Designing a minibinder against a Halobacterium NUDIX protein

The starting design is a helical minibinder of 65 residues, set against a NUDIX domain-containing protein from Halobacterium. All structures and outcomes here are computed from models of the interface, not measured.

Target sequence: MTGNHDTDGTDSPTDPDTLADRDGVDFRENTHEVDAAEFESATELDSHVVVGVTDDRGVLLANDGHHGWTLPAFAVDDGADWLAVASREFEVLTGTPVTVDGVERVRRREYRVPDTDDRTVVWNVVVRASPADTATLLADPESREDGTELQWFDGTPDDAPEAVADDVECVLDPNSSANERPTDGQP

Starting binder: PSRKEEFEREFEELMRKAEEAIENGSEEDRRRMIEEAEELQEKYPVFAEPYLGGFEAILKALEEP

Structure prediction before any mutation:
């Protein structure tokens, strides 16, 4: 974050391209060519902001029983303030207020149908956040959502999919872009 | 319901059936659930991608005694 936050100004956090242009942000993009049925599915995908909270214990992860252990992730609707969604939804989940410290990564995933102009874009944004003076409020983390667990991990979980592992490594070492891994696990 | 909602409903049902098979099921029940999980991923490859961690966890649990 460049120190100025303006939801309606020149650098509005409602536009992921603007976030991707900030200094120090690792911008990733991929284009997937799909058939018409897969394209229709892609138009229904949500964009997400994922929130890295780290300290001497490592990184705080969530497990909702459906996705395995991940950074806490929240859907972001078109036109929403990405940074406000991150802080608000994290507090809803954990009961702990946080401040977003910066944007670490922006992923732009485009789906297109060959030989057509059909295109849709799904965004994933990785942010770092800090509890204020209340890091001890996360010492024994407890989710406010039934069926979701919160836990501190000292590194990437053993069975994490590659994309999850990459984002966890990113928040633990924000200058690790030189160690990038293949980002497309297409079967 | 949208195709995304259909996937989510089928995934929730898969989770429920897999838990029953893990807890109380025969080897045949668990084998059937592994097949259903794989079929669901093939039916909805786009929607299943964000759920790969969840599918991996299910398959691992079904393969263990």
């Amino acid at each position: 974050m460049t120190g100025n936050h303006d939801t309606d100004g020149t650098d509005s956090p409602t536009d992921p391209d603007t976030l991707a242009d900030r200094d120090g942000v690792d911008f990733r993009e991929n284009t997937h060519e799909v058939d018409a049925a897969e394209f229709e599915s892609a138009t229904e995908l949500d964009s997400h902001v994922v929130v890295g909270v780290t300290d001497d214990r490592g990184v705080l992860l969530a497990n909702d029983g459906h996705h395995g252990w991940t950074l806490p992730a929240f859907a972001v609707d078109d036109g929403a303030d990405w940074l406000a969604v991150a802080s608000r939804e994290f507090e809803v989940l954990t009961g702990t207020p946080v401040t977003v410290d910066g944007v670490e990564r922006v992923r732009r995933r485009e789906y297109r149908v060959p030989d057509t102009d059909d295109r849709t874009v799904v965004w994933n944004v990785v942010v770092r956040a800090s509890p204020a003076d209340t890091a001890t409020l996360l010492a024994d983390p407890e989710s406010r959502e039934d069926g979701t667990e919160l836990q501190w991990f000292d590194g990437t979980p053993d069975d994490a999919p590659e994309a999850v592992a990459d984002d966890v490594e990113c928040v633990l070492d924000p200058n690790s872009s030189a160690n990038e891994r293949p980002t497309d696990g297409q079967p | 319901p949208s195709r995304k909602e259909e996937f989510e409903r089928e995934f929730e049902e898969l989770m429920r059936k897999a838990e029953e098979a893990i807890e109380n099921g025969s080897e045949e029940d668990r084998r059937r659930m592994i097949e259903e999980a794989e079929e669901l991923q093939e039916k909805y490859p786009v929607f299943a991608e964000p759920y790969l961690g969840g599918f991996e966890a299910i398959l691992k649990a079904l393969e263990e005694p």

The binder's Ser2, Arg3 and Lys4 meet a target helix at Glu40 and Glu44, while Val46 and Phe47, in its third helix, cover the stretch from Glu38 to Leu45. Its Phe11, Glu12 and Tyr51 gather around the target loop holding His66 and His67, and its Lys60 forms a salt bridge with the target's Asp159. Each round mutates the running best, initially this design, and is compared with it.

With leucine in place of Phe11 and isoleucine in place of Gly53, is binding tightened or loosened?

Result: Loosened, by the look of the prediction. Phe11 rests against the target's His66, and Gly53 lies just off its His67, Gly68 and Pro161. The variant cannot be placed reliably, so its contacts are unknown. Losing an aromatic ring or crowding the glycine site could each be responsible.

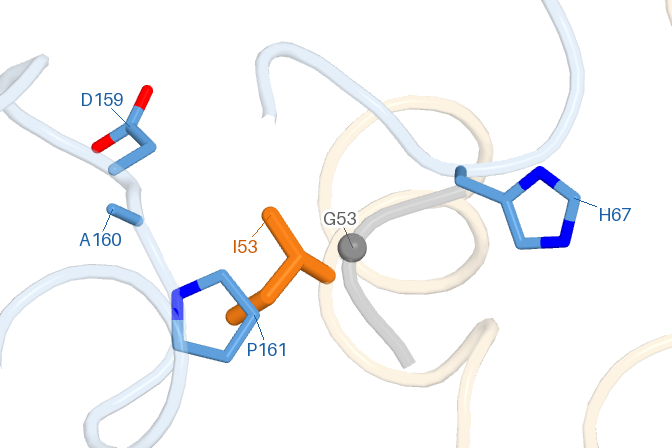
Isoleucine in place of Gly53, overlaid on the earlier pose near the target's His67 and Pro161, with the old side chain gray, the new one orange and target residues blue. In every panel, a dashed line is a polar contact in that particular model; the text follows the consensus of the predictions, so the two can differ.

Does a variant with leucine in place of Glu8 and glutamate in place of Leu52 outperform the running best?

Result: It is predicted to, and both mutations are kept. Position 8 has no lasting target contact either way, but Glu52 settles against the target's Pro161, which leucine only grazes. Binder Gly54 gains a backbone-to-backbone hydrogen bond with the target's His67, although binder Glu12 slips off His66. A closer seating of the third helix may explain the gain.

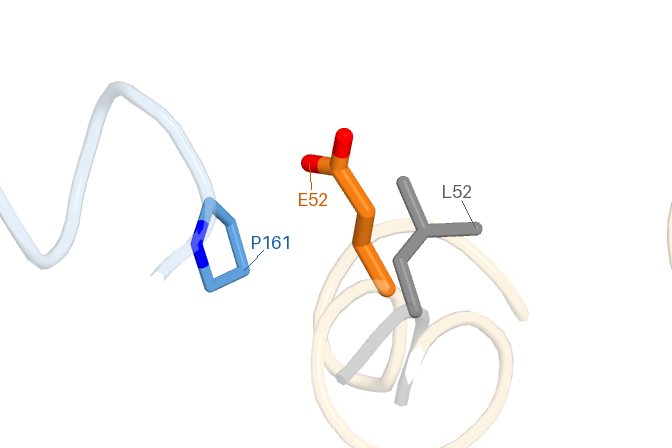
Glutamate in place of Leu52, with the target's Pro161.

Would asparagine in place of both Gly54 and Glu56 be expected to raise or lower binding?

Result: Lower it sharply, most likely. Gly54 provides the backbone bond to the target's His67, whereas Glu56 only brushes its Asp159 and Pro161. No dependable binding arrangement emerges. Glycine lets backbones approach closely, so a side chain at 54 is a plausible obstacle.

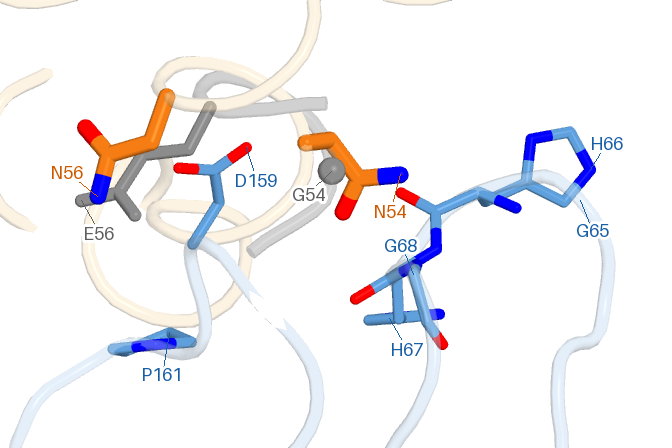
Asparagine in place of Gly54 and Glu56, with the target's His66, His67, Asp159 and Pro161.

Would isoleucine in place of Glu12 and tyrosine in place of Phe47 be a gain or a loss?

Result: A large predicted loss. Glu12 is at the fringe of the target's His66, while Phe47 lies across its Ser41, Glu44 and Leu45. Tyrosine's added hydroxyl may be hard to fit there, but the variant's placement is too uncertain to tell.

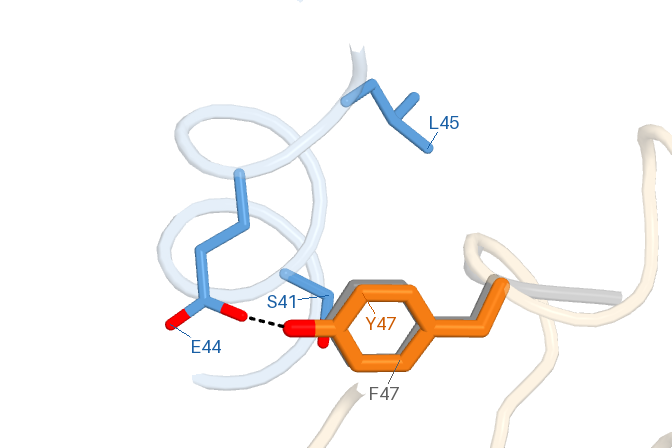
Tyrosine in place of Phe47, with the target's Ser41, Glu44 and Leu45.

How is the favourability of binding affected by isoleucine in place of both Gly53 and Glu56?

Result: It goes down steeply in the model. Both positions go from marginal to firm contact: Ile53 meets the target's His67, Thr70, Pro161 and Val164, and Ile56 meets Pro161. Yet binder Tyr51 loses the target's His66. The added bulk may shift the helix, so new contacts need not mean a better fit.

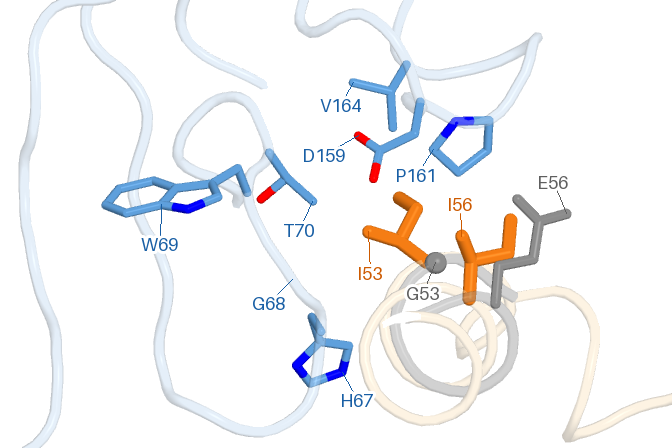
Isoleucine in place of Gly53 and Glu56, with the target's His67, Thr70, Pro161 and Val164.

Is threonine in place of Phe11, with leucine in place of Gly54, a gain, a loss or neutral?

Result: A loss, and a large one as computed. Thr11 no longer holds the target's His66 as the phenyl ring does. Leu54 touches His66, but gives up glycine's backbone bond to His67. Both mutations disturb the grip on this loop, and either could be costly.

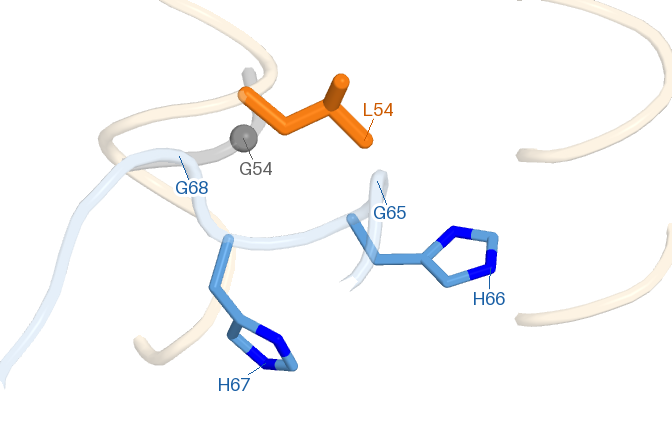
Leucine in place of Gly54, with the target loop from Gly65 to Gly68.

With threonine in place of Ser2 and leucine in place of Phe47, is binding tightened or loosened?

Result: Tightened, according to the model, and both are carried forward. Thr2 turns a glancing contact with the target's Glu44 into a hydrogen bond. Leu47 keeps only Ser41 among phenylalanine's partners. Nearby, binder Arg3 gains a salt bridge and Val46 a backbone hydrogen bond, both with the target's Glu38, and binder Glu12 regains His66. A smaller nonpolar side chain at 47 may let its neighbours settle closer.

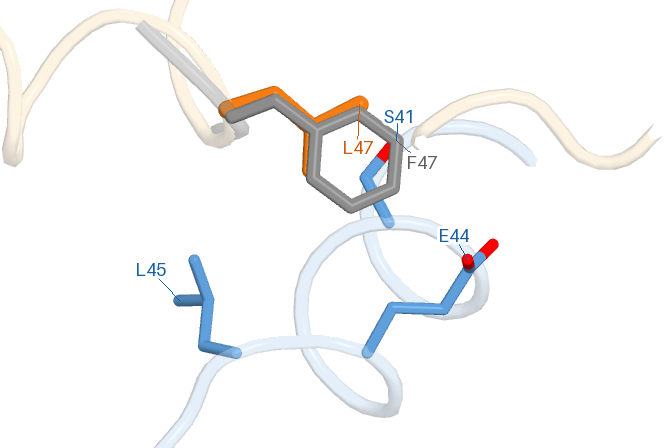
Leucine in place of Phe47, with the target's Ser41, Glu44 and Leu45.

Does a variant with glutamine in place of Gly53 and arginine in place of Gly54 outperform the running best?

Result: No, it is predicted to underperform badly. Gln53 reaches the target's Pro161 and Arg54 its His66, but the backbone bond to His67 disappears. Binder Glu12 and Met15 also lose their hold on His66, and Thr2 its bond to the target's Glu44. Such widespread losses suggest that long side chains here displace the binder.

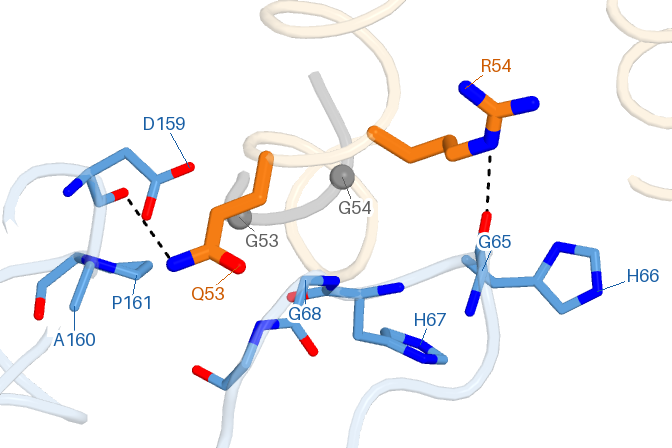
Glutamine in place of Gly53 and arginine in place of Gly54, with the target's His66, His67 and Pro161.

Would tyrosine in place of Phe11 and lysine in place of Val46 be expected to raise or lower binding?

Result: Lower it greatly, in all likelihood. Phe11 leans on the target's His66, and Val46 nestles among its Glu38, Ser41, Ala42, Leu45 and Tyr111. The model finds no trustworthy fit for the variant. Long, charged lysine seems ill suited to valine's snug site, though Tyr11 may contribute.

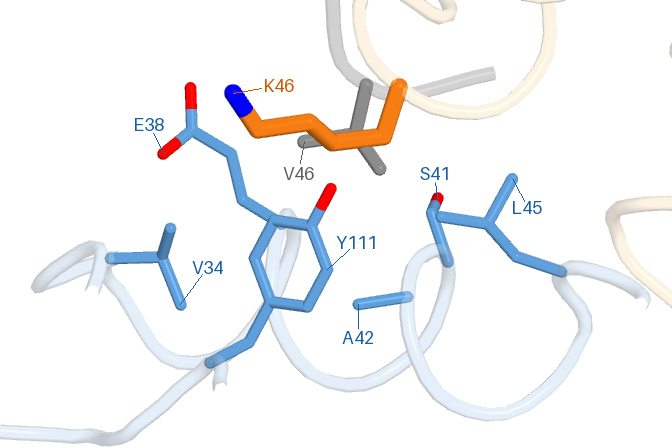
Lysine in place of Val46, with the target's Glu38, Ser41, Ala42, Leu45 and Tyr111.

Would glutamate in place of Arg31 and histidine in place of Pro50 be a gain or a loss?

Result: A predicted gain, and both join the running best. Position 31 makes no steady target contact, and His50 lies against the target's Leu45 as proline does. Binder Arg3 adds contacts with the target's Ala37 and Glu40, including a hydrogen bond to the Ala37 backbone, while binder Lys4 loses its salt bridge to Asp46 and Val46 leaves Leu45. Removing proline may relax the helix, but the contacts at the mutated sites do not explain the result.

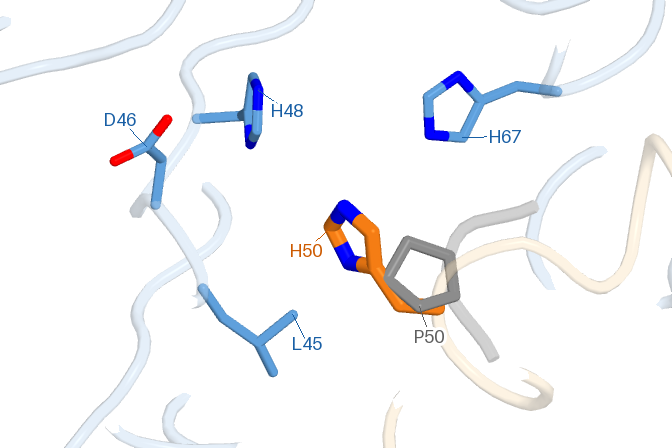
Histidine in place of Pro50, with the target's Leu45, Asp46, His48 and His67.

How is the favourability of binding affected by isoleucine in place of Lys4 and glutamine in place of Gly53?

Result: It is computed to fall a long way. Ile4 still touches the target's Glu44 and bonds to it through the binder backbone, but cannot supply lysine's side-chain hydrogen bond. Gln53 reaches the target's Ala163, while binder Thr2 loses its bond to Glu44 and Lys60 leaves Asp159. Once again, filling the glycine site accompanies a loss.

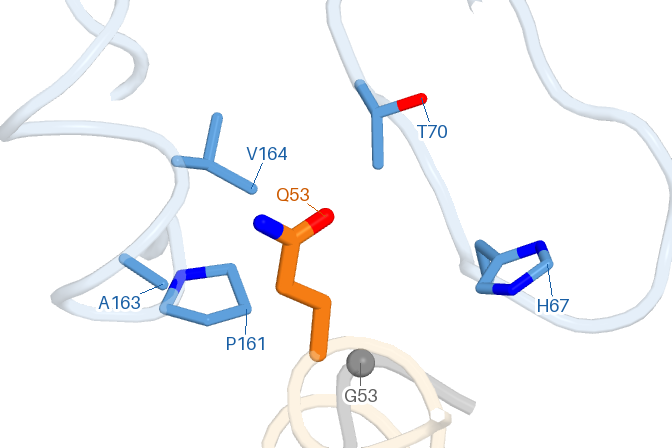
Glutamine in place of Gly53, with the target's His67, Pro161 and Ala163.

Is tyrosine in place of Leu8, with lysine in place of Leu47, a gain, a loss or neutral?

Result: A predicted loss. Tyr8 hydrogen-bonds to the target's His66, which leucine hardly reaches. Lys47 retains leucine's contact with the target's Ser41, and adds a bond to its backbone and a salt bridge to Glu44, although binder Thr2 loses its Glu44 bond. The contacts alone look favourable; the cost of stripping water from these polar groups may outweigh them.

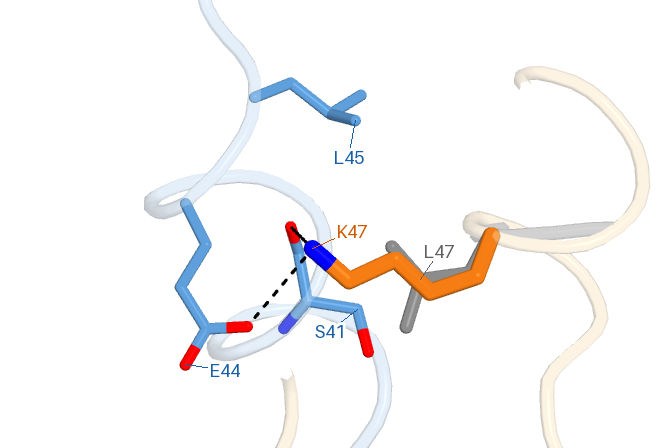
Lysine in place of Leu47, with the target's Ser41, Glu44 and Leu45.

With methionine in place of Leu47 and aspartate in place of Glu49, is binding tightened or loosened?

Result: Seemingly neither, as modelled, so the running best stands. Met47 keeps the contact with the target's Ser41 and extends to Leu45, while Asp49 preserves glutamate's salt bridge with its Arg109. Each mutation conserves the side chain's character, which probably explains the tolerance.

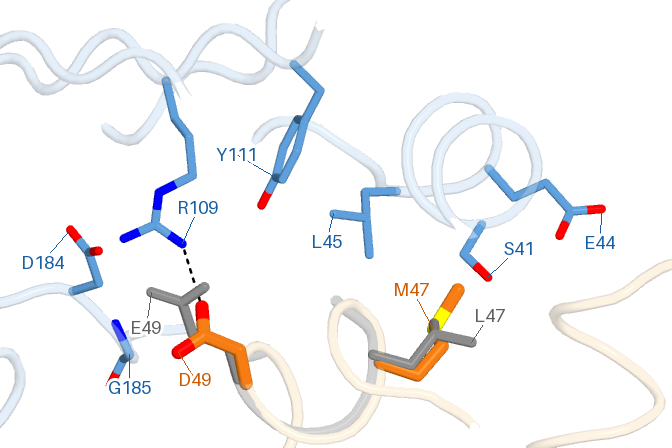
Methionine in place of Leu47 and aspartate in place of Glu49, with the target's Ser41, Leu45 and Arg109.

Does a variant with lysine in place of Arg3 and asparagine in place of Ala57 outperform the running best?

Result: No, it is expected to underperform. Lys3 stays against the target's Glu40 and makes a backbone bond to Glu44, but loses arginine's links to Ala37, Glu38 and Ser41. Asn57 merely skims the target's Gly68, which alanine does not reach. Arginine's broad guanidinium group can serve several partners at once, so positive charge alone may be insufficient.

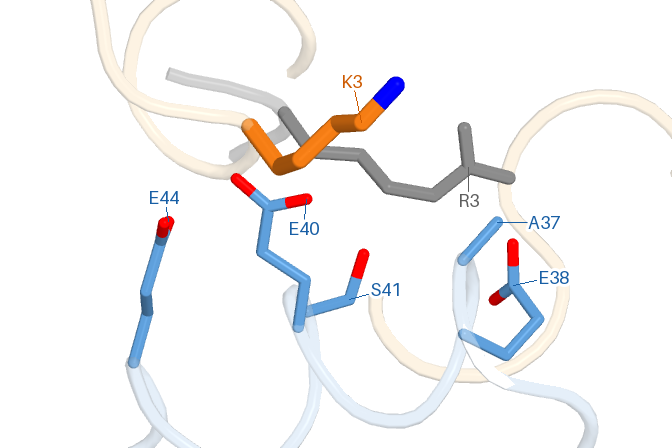
Lysine in place of Arg3, with the target's Ala37, Glu38, Glu40, Ser41 and Glu44.

Would lysine in place of Pro45 and tryptophan in place of Tyr51 be expected to raise or lower binding?

Result: Lower it considerably, the model suggests. Lys45 touches the target's Glu38 as proline does, and Trp51 keeps tyrosine's contacts with His66 and His67, adding a hydrogen bond to His67. Binder Arg3, however, loses its bond to the target's Ala37 and its packing against Glu40. These shifts hardly account for so large a drop.

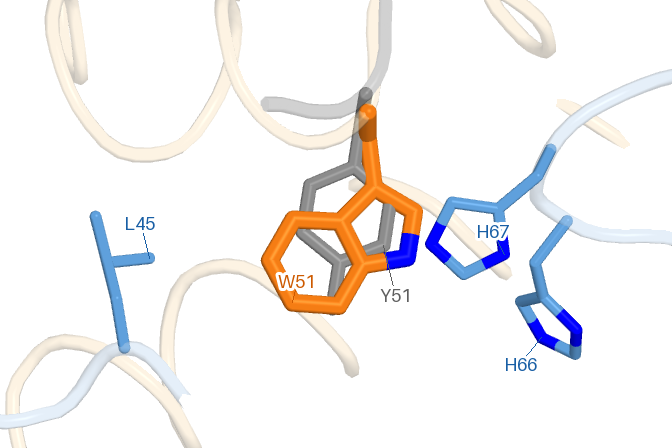
Tryptophan in place of Tyr51, with the target's Leu45, His66 and His67.

Would serine in place of Thr2 and lysine in place of Glu31 be a gain or a loss?

Result: Neither one, by prediction, and the running best is retained. Serine's hydroxyl, like threonine's, can serve a hydrogen bond, and the bond to the target's Glu44 survives. Position 31 stays clear of the target. This hints, without proving it, that Leu47 and His50 matter more than their companion mutations in the earlier gains.

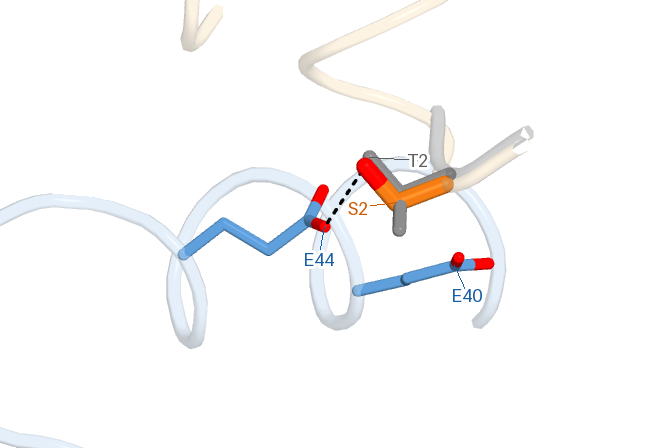
Serine in place of Thr2, with the target's Glu40 and Glu44.

How is the favourability of binding affected by phenylalanine in place of Arg3 and threonine in place of Val46?

Result: It goes down in the prediction. Phe3 still lies against the target's Ala37 and Glu40, but cannot reproduce arginine's salt bridge or side-chain hydrogen bonds. Thr46 keeps most of valine's contacts and adds a hydrogen bond to the target's Glu38, yet brings a polar group beside Ala42 and Tyr111. Either change could contribute.

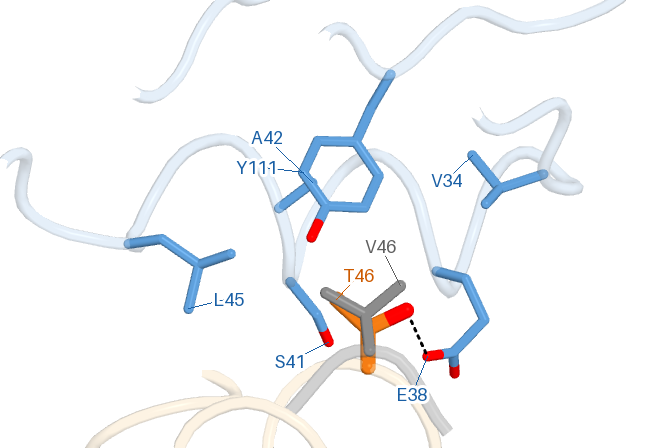
Threonine in place of Val46, with the target's Glu38, Ser41, Ala42 and Tyr111.

The best design overall comes from the tenth round and carries Thr2, Leu8, Glu31, Leu47, His50 and Glu52. It is predicted to bind far better than the starting design, with a confidently modelled interface.

Final binder: PTRKEEFLREFEELMRKAEEAIENGSEEDRERMIEEAEELQEKYPVLAEHYEGGFEAILKALEEP

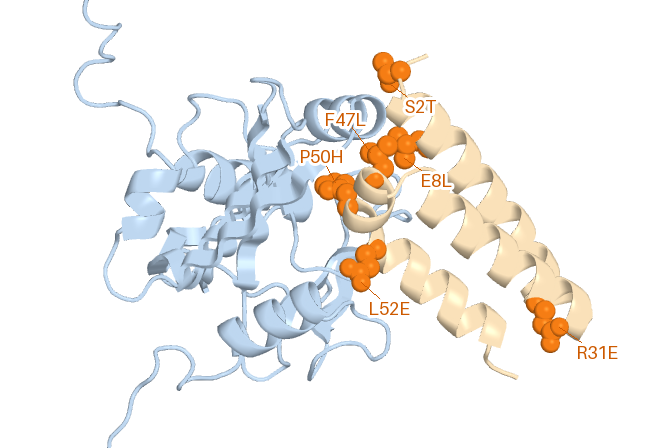
The final complex, with the target pale blue, the binder pale orange and side chains that differ from the start as orange spheres.

What does this target want from a binder? Since mutations come in pairs, preferences at single positions are inferences. Against the target's acidic helix, the predictions favor a small hydroxyl side chain at binder position 2, arginine at 3 and lysine at 4. Beside these, they favor compact, nonpolar valine at 46, leucine or methionine at 47, histidine at 50, and an acidic residue at 49 to pair with the target's Arg109.

Around the target's His66 and His67, they favor keeping the binder's Phe11, Glu12, Met15 and Tyr51, with Glu52 against the target's Pro161. The most consistent preference is for glycine at binder positions 53 and 54, since every variant with a side chain at either is predicted to bind worse. The predictions also discourage lysine or threonine at 46, lysine or tyrosine at 47, and adding bulk or polar contacts at the expense of the existing fit.